# An antibody Fv against a ChrB C-terminal domain-containing protein

The surface this antibody covers has two parts: a loop in which acidic residues flank an arginine and a phenylalanine, and a largely helical patch centered on a tryptophan. Both belong to a ChrB C-terminal domain-containing protein from Actinomycetes, of which the sequence shown may be one domain.

Target: MRWATRAGVHIDRAACAWLIRRFLDPDAEFVFVSDAAEVPADSTPFDMRGVELGHHGGDCSFETILRRHELTDPVLWRIAEIVHEADLDDERFDAPEAPGLDVVLRGLSMTGDDEHTLTISGPVFDGLYEFHRRRLLLGREPA

Starting design: VH: QVQLQQSRAELARPGASVKMSCKASGYKRKNIIMQWVKQRPGQALEWIGYIQPGKGETKNNQKFKDKATLTADKSSSTAYMQLSSLTSDDSAVYYCARGLYSASYWGQGTTLTVSS VL: DIVLTQSPAILSVTPGDSVSLSCRASQSIMPLLHWYQQRSHESPRLLITYAALLRSGIPSRFSGNGSGTDFTLNINSVETEDFGMYFCQQVKDEPLTFGGGTKLEIK

All structures and outcomes here come from computation, not from an assay. Numbering is sequential along each chain rather than by an antibody scheme. Binder residues are marked heavy or light, and unmarked residues are the target's.

At the start, the heavy chain meets the loop from Asp89 to Phe93, while the light chain surrounds Trp77. Each trial is made on, and compared with, the working design, meaning the best so far.

## Trial 1: heavy p.Leu100Tyr + p.Tyr101Arg

In CDR-H3, heavy Leu100 rests against Arg92 and heavy Tyr101 against Phe93. With these substitutions, the binder is predicted to grip the target better, and both are kept.

Heavy Tyr100 stays on Arg92 and adds a hydrogen bond between their backbones. Heavy Arg101 retains the Phe93 contact and forms salt bridges with Asp59 and Glu63. These may outweigh its closeness to the positive Arg67, though neither substitution is tested alone.

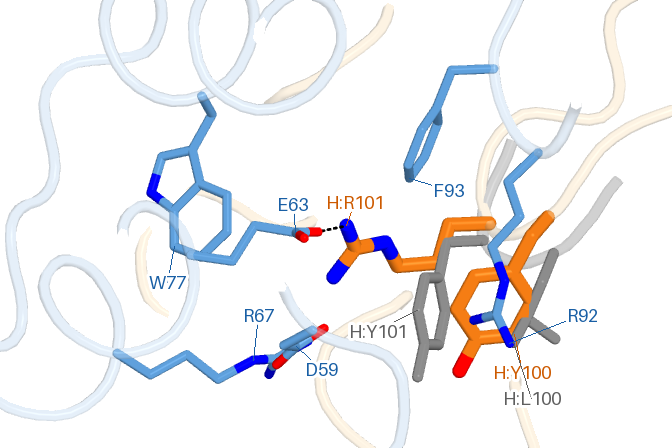
Heavy p.Leu100Tyr + p.Tyr101Arg near Asp59, Glu63, Arg92 and Phe93, with old side chains gray, new ones orange and target residues blue. Dashes in these pictures mark polar contacts in a single prediction; the text counts only contacts that most of the models share.

## Trial 2: heavy p.Ile32Arg

Heavy Ile32, in CDR-H1, only grazes Glu91. The variant behaves as an improved binder in the prediction and becomes the working design.

Heavy Arg32 lies along Glu91, forms a salt bridge with Glu85 and hydrogen-bonds to the Phe93 backbone. A long, positive side chain probably suits this acidic stretch better than a short, nonpolar one.

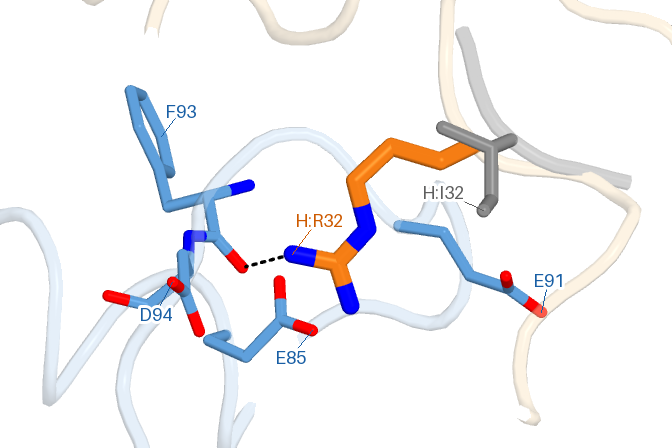
Heavy p.Ile32Arg with Glu85, Glu91, Phe93 and Asp94.

## Trial 3: heavy p.Asn31Ser + light p.Tyr50Leu

Heavy Asn31 in CDR-H1 hardly reaches Glu91. Light Tyr50 in CDR-L2 contacts Pro74, Trp77 and Glu81, with a hydrogen bond to the last. Following these substitutions, the target is expected to be bound better than by the working design, so both carry forward.

Heavy Ser31 hydrogen-bonds to the Arg92 backbone and touches Phe93, while light Leu50 settles against Trp77 and Arg78. Nearby, heavy Glu57 gains a salt bridge with Arg92, and heavy Arg32 trades its bonds to Glu85 and Phe93 for a backbone hydrogen bond with Glu91. Either substitution, or both, could supply the gain.

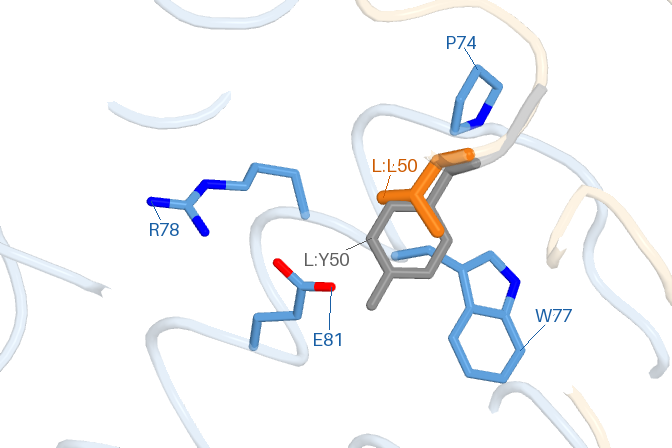
Light p.Tyr50Leu with Pro74, Trp77, Arg78 and Glu81.

## Trial 4: heavy p.Arg101Ala + light p.Leu50Gly

Heavy Arg101 pairs with Asp59, and light Leu50 covers Trp77 and Arg78. If you make these substitutions, predicted binding goes down sharply. Neither is kept.

Heavy Ala101 has no lasting contact, and light Gly50 merely brushes Pro74. Stripping away a salt bridge and a nonpolar contact together likely explains the drop, but their shares cannot be separated.

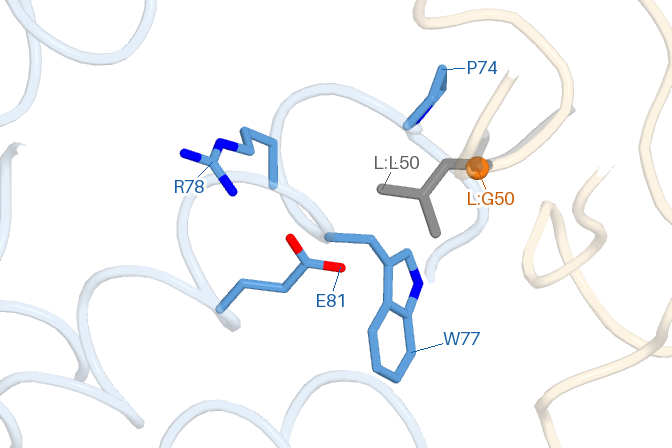
Light p.Leu50Gly with Pro74, Trp77, Arg78 and Glu81.

## Trial 5: light p.Leu50Tyr

Light Leu50, which sits on Trp77 and Arg78, returns to the starting tyrosine. With this substitution, the modelled grip is worse, and leucine stays.

The tyrosine recovers its hydrogen bond to Glu81, yet heavy Ser31 loses Arg92 and Phe93, and heavy Glu57 loses its salt bridge. This single change shows that leucine is preferred in this background. The larger ring may shift the Fv enough to disturb the heavy chain's fit.

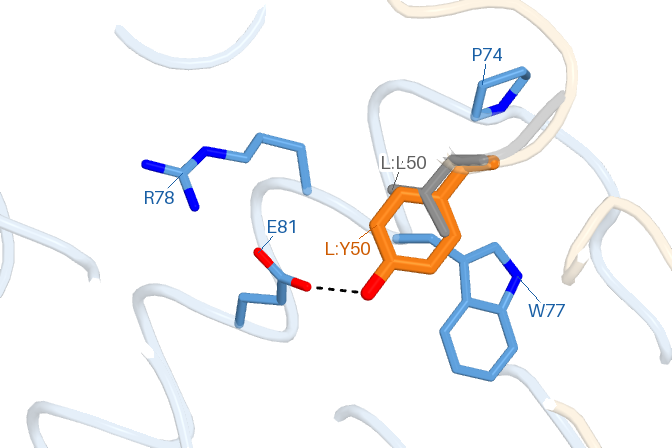
Light p.Leu50Tyr with Pro74, Trp77, Arg78 and Glu81.

## Trial 6: heavy p.Arg29Gly + light p.Met30Ile

Heavy Arg29 in CDR-H1 forms a salt bridge with Asp94, and light Met30 in CDR-L1 touches Glu70 and Trp77. The variant is computed to be about equivalent to the working design and is not adopted.

Light Ile30 adds contact with Thr72. Heavy Gly29 gives up the salt bridge, but heavy Tyr27 and the backbones of heavy Lys30 and heavy Ser31 now hydrogen-bond to Asp94, which may compensate.

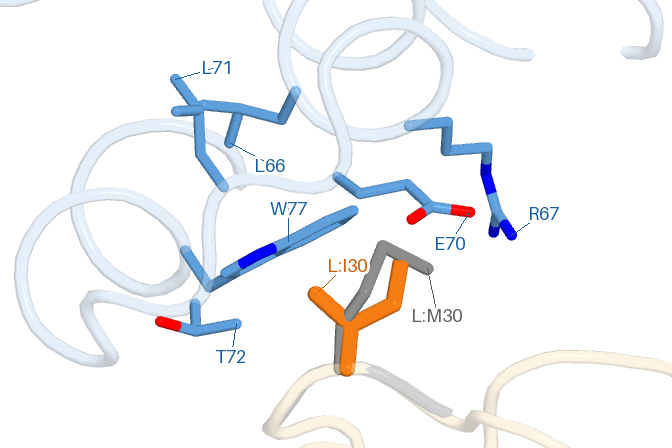
Light p.Met30Ile with Glu70, Leu71, Thr72 and Trp77.

## Trial 7: heavy p.Arg32Thr + light p.Leu53Val

Heavy Arg32 holds Glu91 through a salt bridge and a backbone hydrogen bond. Light Leu53 in CDR-L2 lies against Arg78 and Leu136. Following these substitutions, the target is predicted to be bound far worse, so the working design stands.

Heavy Thr32 scarcely meets Glu91, neighboring heavy Ser31 loses its hold on the loop, and light Val53 keeps only Leu136. Trial 2 makes the missing arginine a plausible cause, although the shorter valine may contribute.

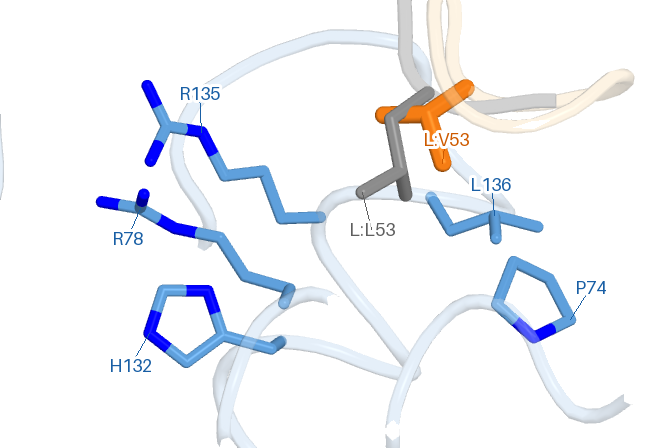
Light p.Leu53Val with Pro74, Arg78 and Leu136.

## Trial 8: heavy p.Tyr100Leu + light p.Leu32Ala

Heavy Tyr100 hydrogen-bonds to Arg92 and rests on both it and Phe93. Light Leu32 in CDR-L1 touches Trp77. If you make this pair of substitutions, computed binding falls steeply, and the pair is dropped.

Heavy Leu100 still touches Arg92 but lacks the hydrogen bond and the Phe93 contact, while light Ala32 no longer reaches the target steadily. Both parts of the interface appear to loosen at once.

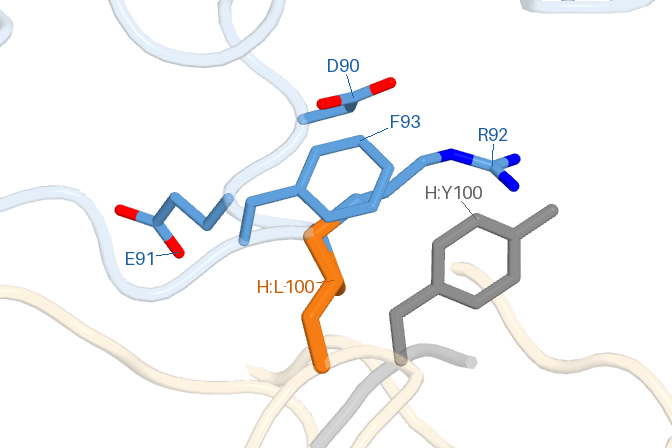
Heavy p.Tyr100Leu with Asp90, Glu91, Arg92 and Phe93.

## Trial 9: heavy p.Ser31Val + p.Tyr100Glu

Heavy Ser31 and heavy Tyr100 each hydrogen-bond to Arg92 and touch Phe93. The variant is modelled as a compromised binder and is set aside.

Heavy Glu100 makes a salt bridge with Arg92, but heavy Glu57 loses its own, as does heavy Arg101 with Asp59. Heavy Val31 only skims Glu91. One new charge pair seems a poor exchange for a small polar residue and an aromatic ring, particularly beside an acidic loop.

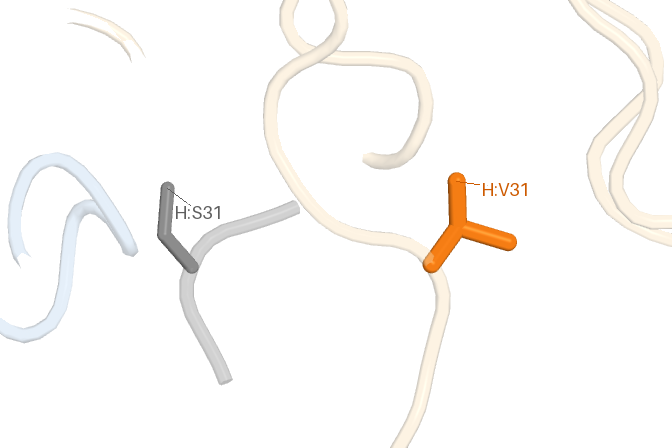
Heavy p.Ser31Val, with the old binder laid onto the new pose and no target residue close enough to draw.

## Trial 10: heavy p.Ile33Leu + light p.Leu32Glu + light p.Leu50Val + light p.Leu53Arg

Heavy Ile33 touches Arg92, and the three light-chain leucines together cover Trp77, Arg78 and Leu136. With these substitutions, the binder is expected to grip far worse. None is retained.

The complex cannot be placed reliably, so contacts offer no explanation. Chemistry suggests that charges fit poorly in this nonpolar cluster, especially an arginine near Arg78, but no substitution can be singled out.

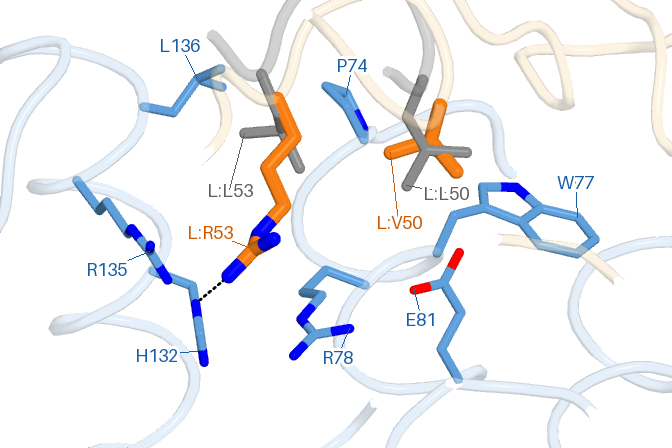
Light p.Leu50Val + p.Leu53Arg with Trp77, Arg78, Arg135 and Leu136.

## Trial 11: heavy p.Gly54Lys

Heavy Gly54 in CDR-H2 makes no consistent contact. Following this substitution, the target is predicted to be bound about as well as by the working design, which stays unchanged.

Heavy Lys54 forms salt bridges with Asp89 and Glu91. The cost of desolvating and ordering a flexible lysine may cancel their benefit.

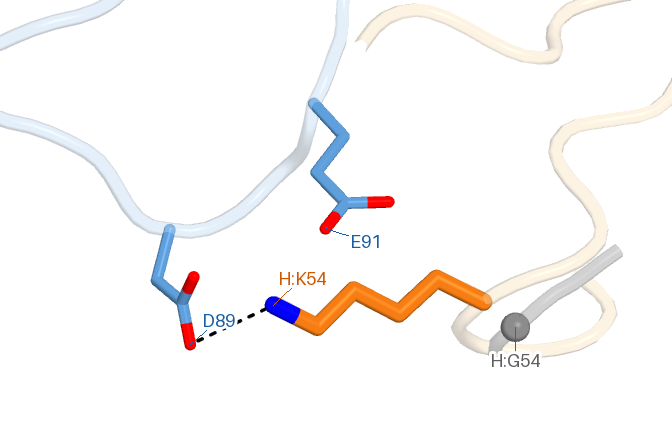
Heavy p.Gly54Lys with Asp89 and Glu91.

## Trial 12: light p.Leu53Ile

Light Leu53 contacts Arg78 and Leu136. If you make this substitution, predicted binding stays put, and the working design keeps leucine.

Light Ile53 touches the same two residues, so the site appears to accept either branching pattern at this size.

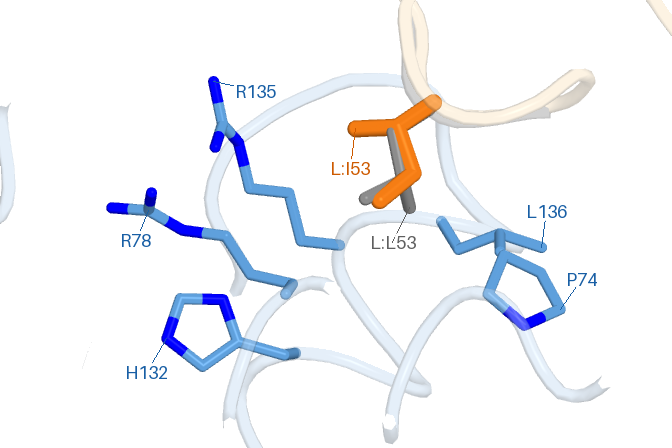
Light p.Leu53Ile with Pro74, Arg78 and Leu136.

## Trial 13: heavy p.Lys28Thr + heavy p.Arg29Phe + heavy p.Lys30Thr + light p.Met30Ile

Heavy Lys28 has no regular partner, heavy Arg29 and heavy Lys30 meet Asp94, and light Met30 touches Glu70 and Trp77. In the prediction, the variant behaves much like the working design and is not carried forward.

The three new heavy-chain residues make little or no contact, while light Ile30 again adds Thr72. Heavy Ser31 loses its loop contacts, but heavy Arg32 and heavy Arg98 take up salt bridges with Asp94. That may be why three positive charges can go at no evident net cost.

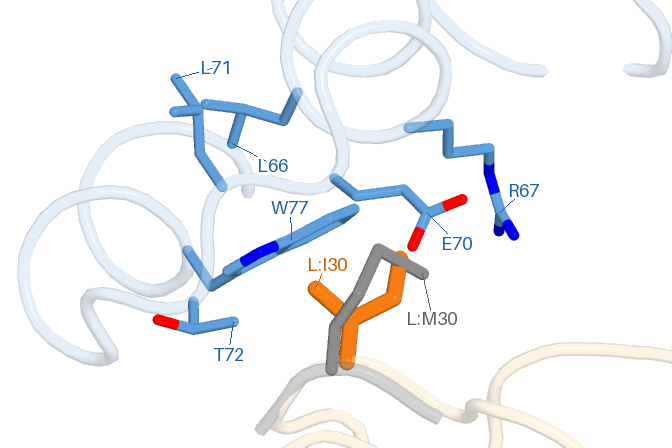
Light p.Met30Ile with Glu70, Leu71, Thr72 and Trp77.

## Trial 14: heavy p.Arg29Phe + heavy p.Tyr100Asp + light p.Pro31Tyr + light p.Leu32Phe

Heavy Arg29 pairs with Asp94, and heavy Tyr100 engages Arg92 and Phe93. Light Pro31 fits against Thr72, Pro74 and Trp77, with light Leu32 also on Trp77. Following these substitutions, the target is expected to be bound far worse, and all are discarded.

No dependable pose emerges, so the cause is uncertain. Two added rings might crowd Trp77, and aspartate probably cannot replace the tyrosine's packing.

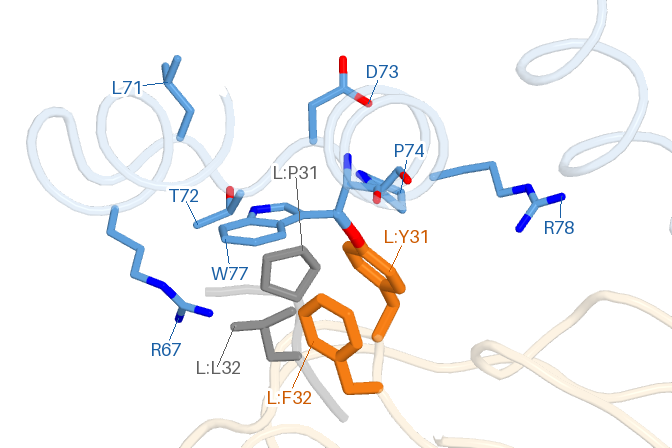
Light p.Pro31Tyr + p.Leu32Phe with Thr72, Pro74 and Trp77.

## Trial 15: heavy p.Gly54Lys + light p.Met30Ile + light p.Leu53Ile + light p.Val91Ser

Heavy Gly54 and light Val91, the latter in CDR-L3, lack stable contacts. Light Met30 touches Glu70 and Trp77, and light Leu53 touches Arg78 and Leu136. If you make these substitutions together, predicted binding goes up, and all four enter the working design.

Heavy Lys54 bridges to Asp89 and Glu91, and light Ile30 adds Leu71 and Thr72. Light Ile53 lies on Pro74 and Leu136, while the backbone of light Leu54 gains a hydrogen bond to Arg135. Light Ser91 only brushes Arg67.

The first three substitutions each appear in earlier trials with no clear effect. Small gains may add up, or the serine may act indirectly; the contacts do not settle which.

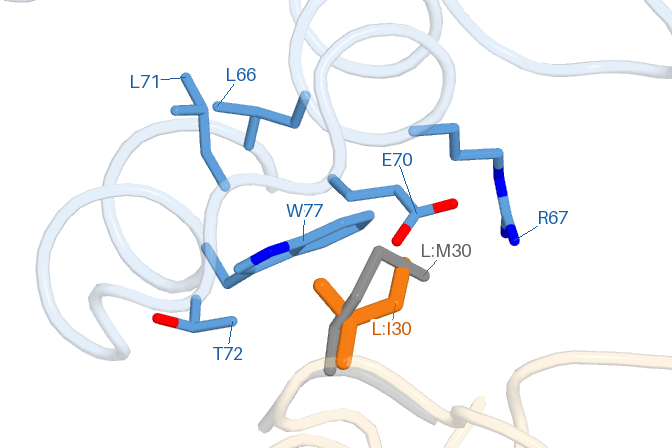
Light p.Met30Ile with Glu70, Leu71, Thr72 and Trp77.

## Trial 16: heavy p.Lys30His + p.Tyr100Lys

Heavy Lys30 lightly touches Glu91 and Asp94, while heavy Tyr100 hydrogen-bonds to Arg92 and leans on Phe93. With these substitutions, the computed grip is worse, and neither is kept.

Heavy His30 contacts Asp94. Heavy Lys100 still meets Arg92 and Phe93, but replaces the hydrogen bond with a positive charge beside the arginine, and heavy Arg101 switches from Asp59 to Glu81. Repulsion is a likely cause, though the histidine's effect is not isolated.

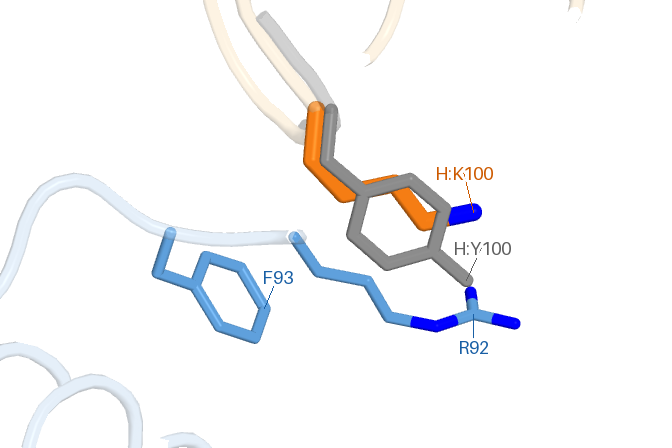
Heavy p.Tyr100Lys with Arg92 and Phe93.

## The resulting design

The best design is that of trial 15. It is predicted to bind far better than the start, with a confidently modelled interface. It carries heavy p.Asn31Ser + p.Ile32Arg + p.Gly54Lys + p.Leu100Tyr + p.Tyr101Arg and light p.Met30Ile + p.Tyr50Leu + p.Leu53Ile + p.Val91Ser.

Final design: VH: QVQLQQSRAELARPGASVKMSCKASGYKRKSRIMQWVKQRPGQALEWIGYIQPKKGETKNNQKFKDKATLTADKSSSTAYMQLSSLTSDDSAVYYCARGYRSASYWGQGTTLTVSS VL: DIVLTQSPAILSVTPGDSVSLSCRASQSIIPLLHWYQQRSHESPRLLITLAAILRSGIPSRFSGNGSGTDFTLNINSVETEDFGMYFCQQSKDEPLTFGGGTKLEIK

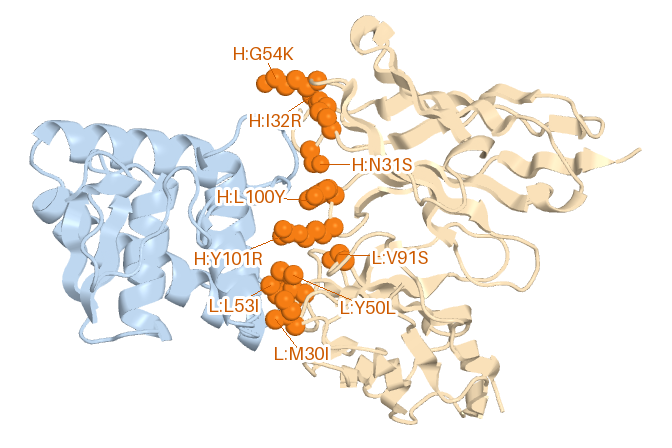
The whole final complex, with the target pale blue, the binder pale orange and side chains that differ from the start as orange spheres.

## What this target wants from a binder

At the acidic loop, the predictions favor arginine at heavy 32, a preference supported by a single substitution. Combined substitutions also point to a small polar serine at heavy 31 and tyrosine at heavy 100, both engaging Arg92 and Phe93, and to arginine at heavy 101, reaching Asp59 and Glu63. Positive charge is not rewarded everywhere: heavy 28 to 30 appear tolerant of losing it, and lysine at heavy 54 brings no clear gain alone.

Around Trp77 and Leu136, the predictions favor moderately sized nonpolar side chains. Leucine at light 50 is directly preferred to tyrosine. The best design accompanies it with isoleucine at light 30, proline at light 31 and leucine at light 32, while light 53 accepts leucine or isoleucine.

The changes to avoid are inferred from grouped substitutions, so each is less certain. The predictions disfavor designs that shrink the light-chain leucines, put charges or bulky rings among them, shorten the arginines at heavy 32 and 101, or replace heavy Tyr100 with leucine or a residue of either charge.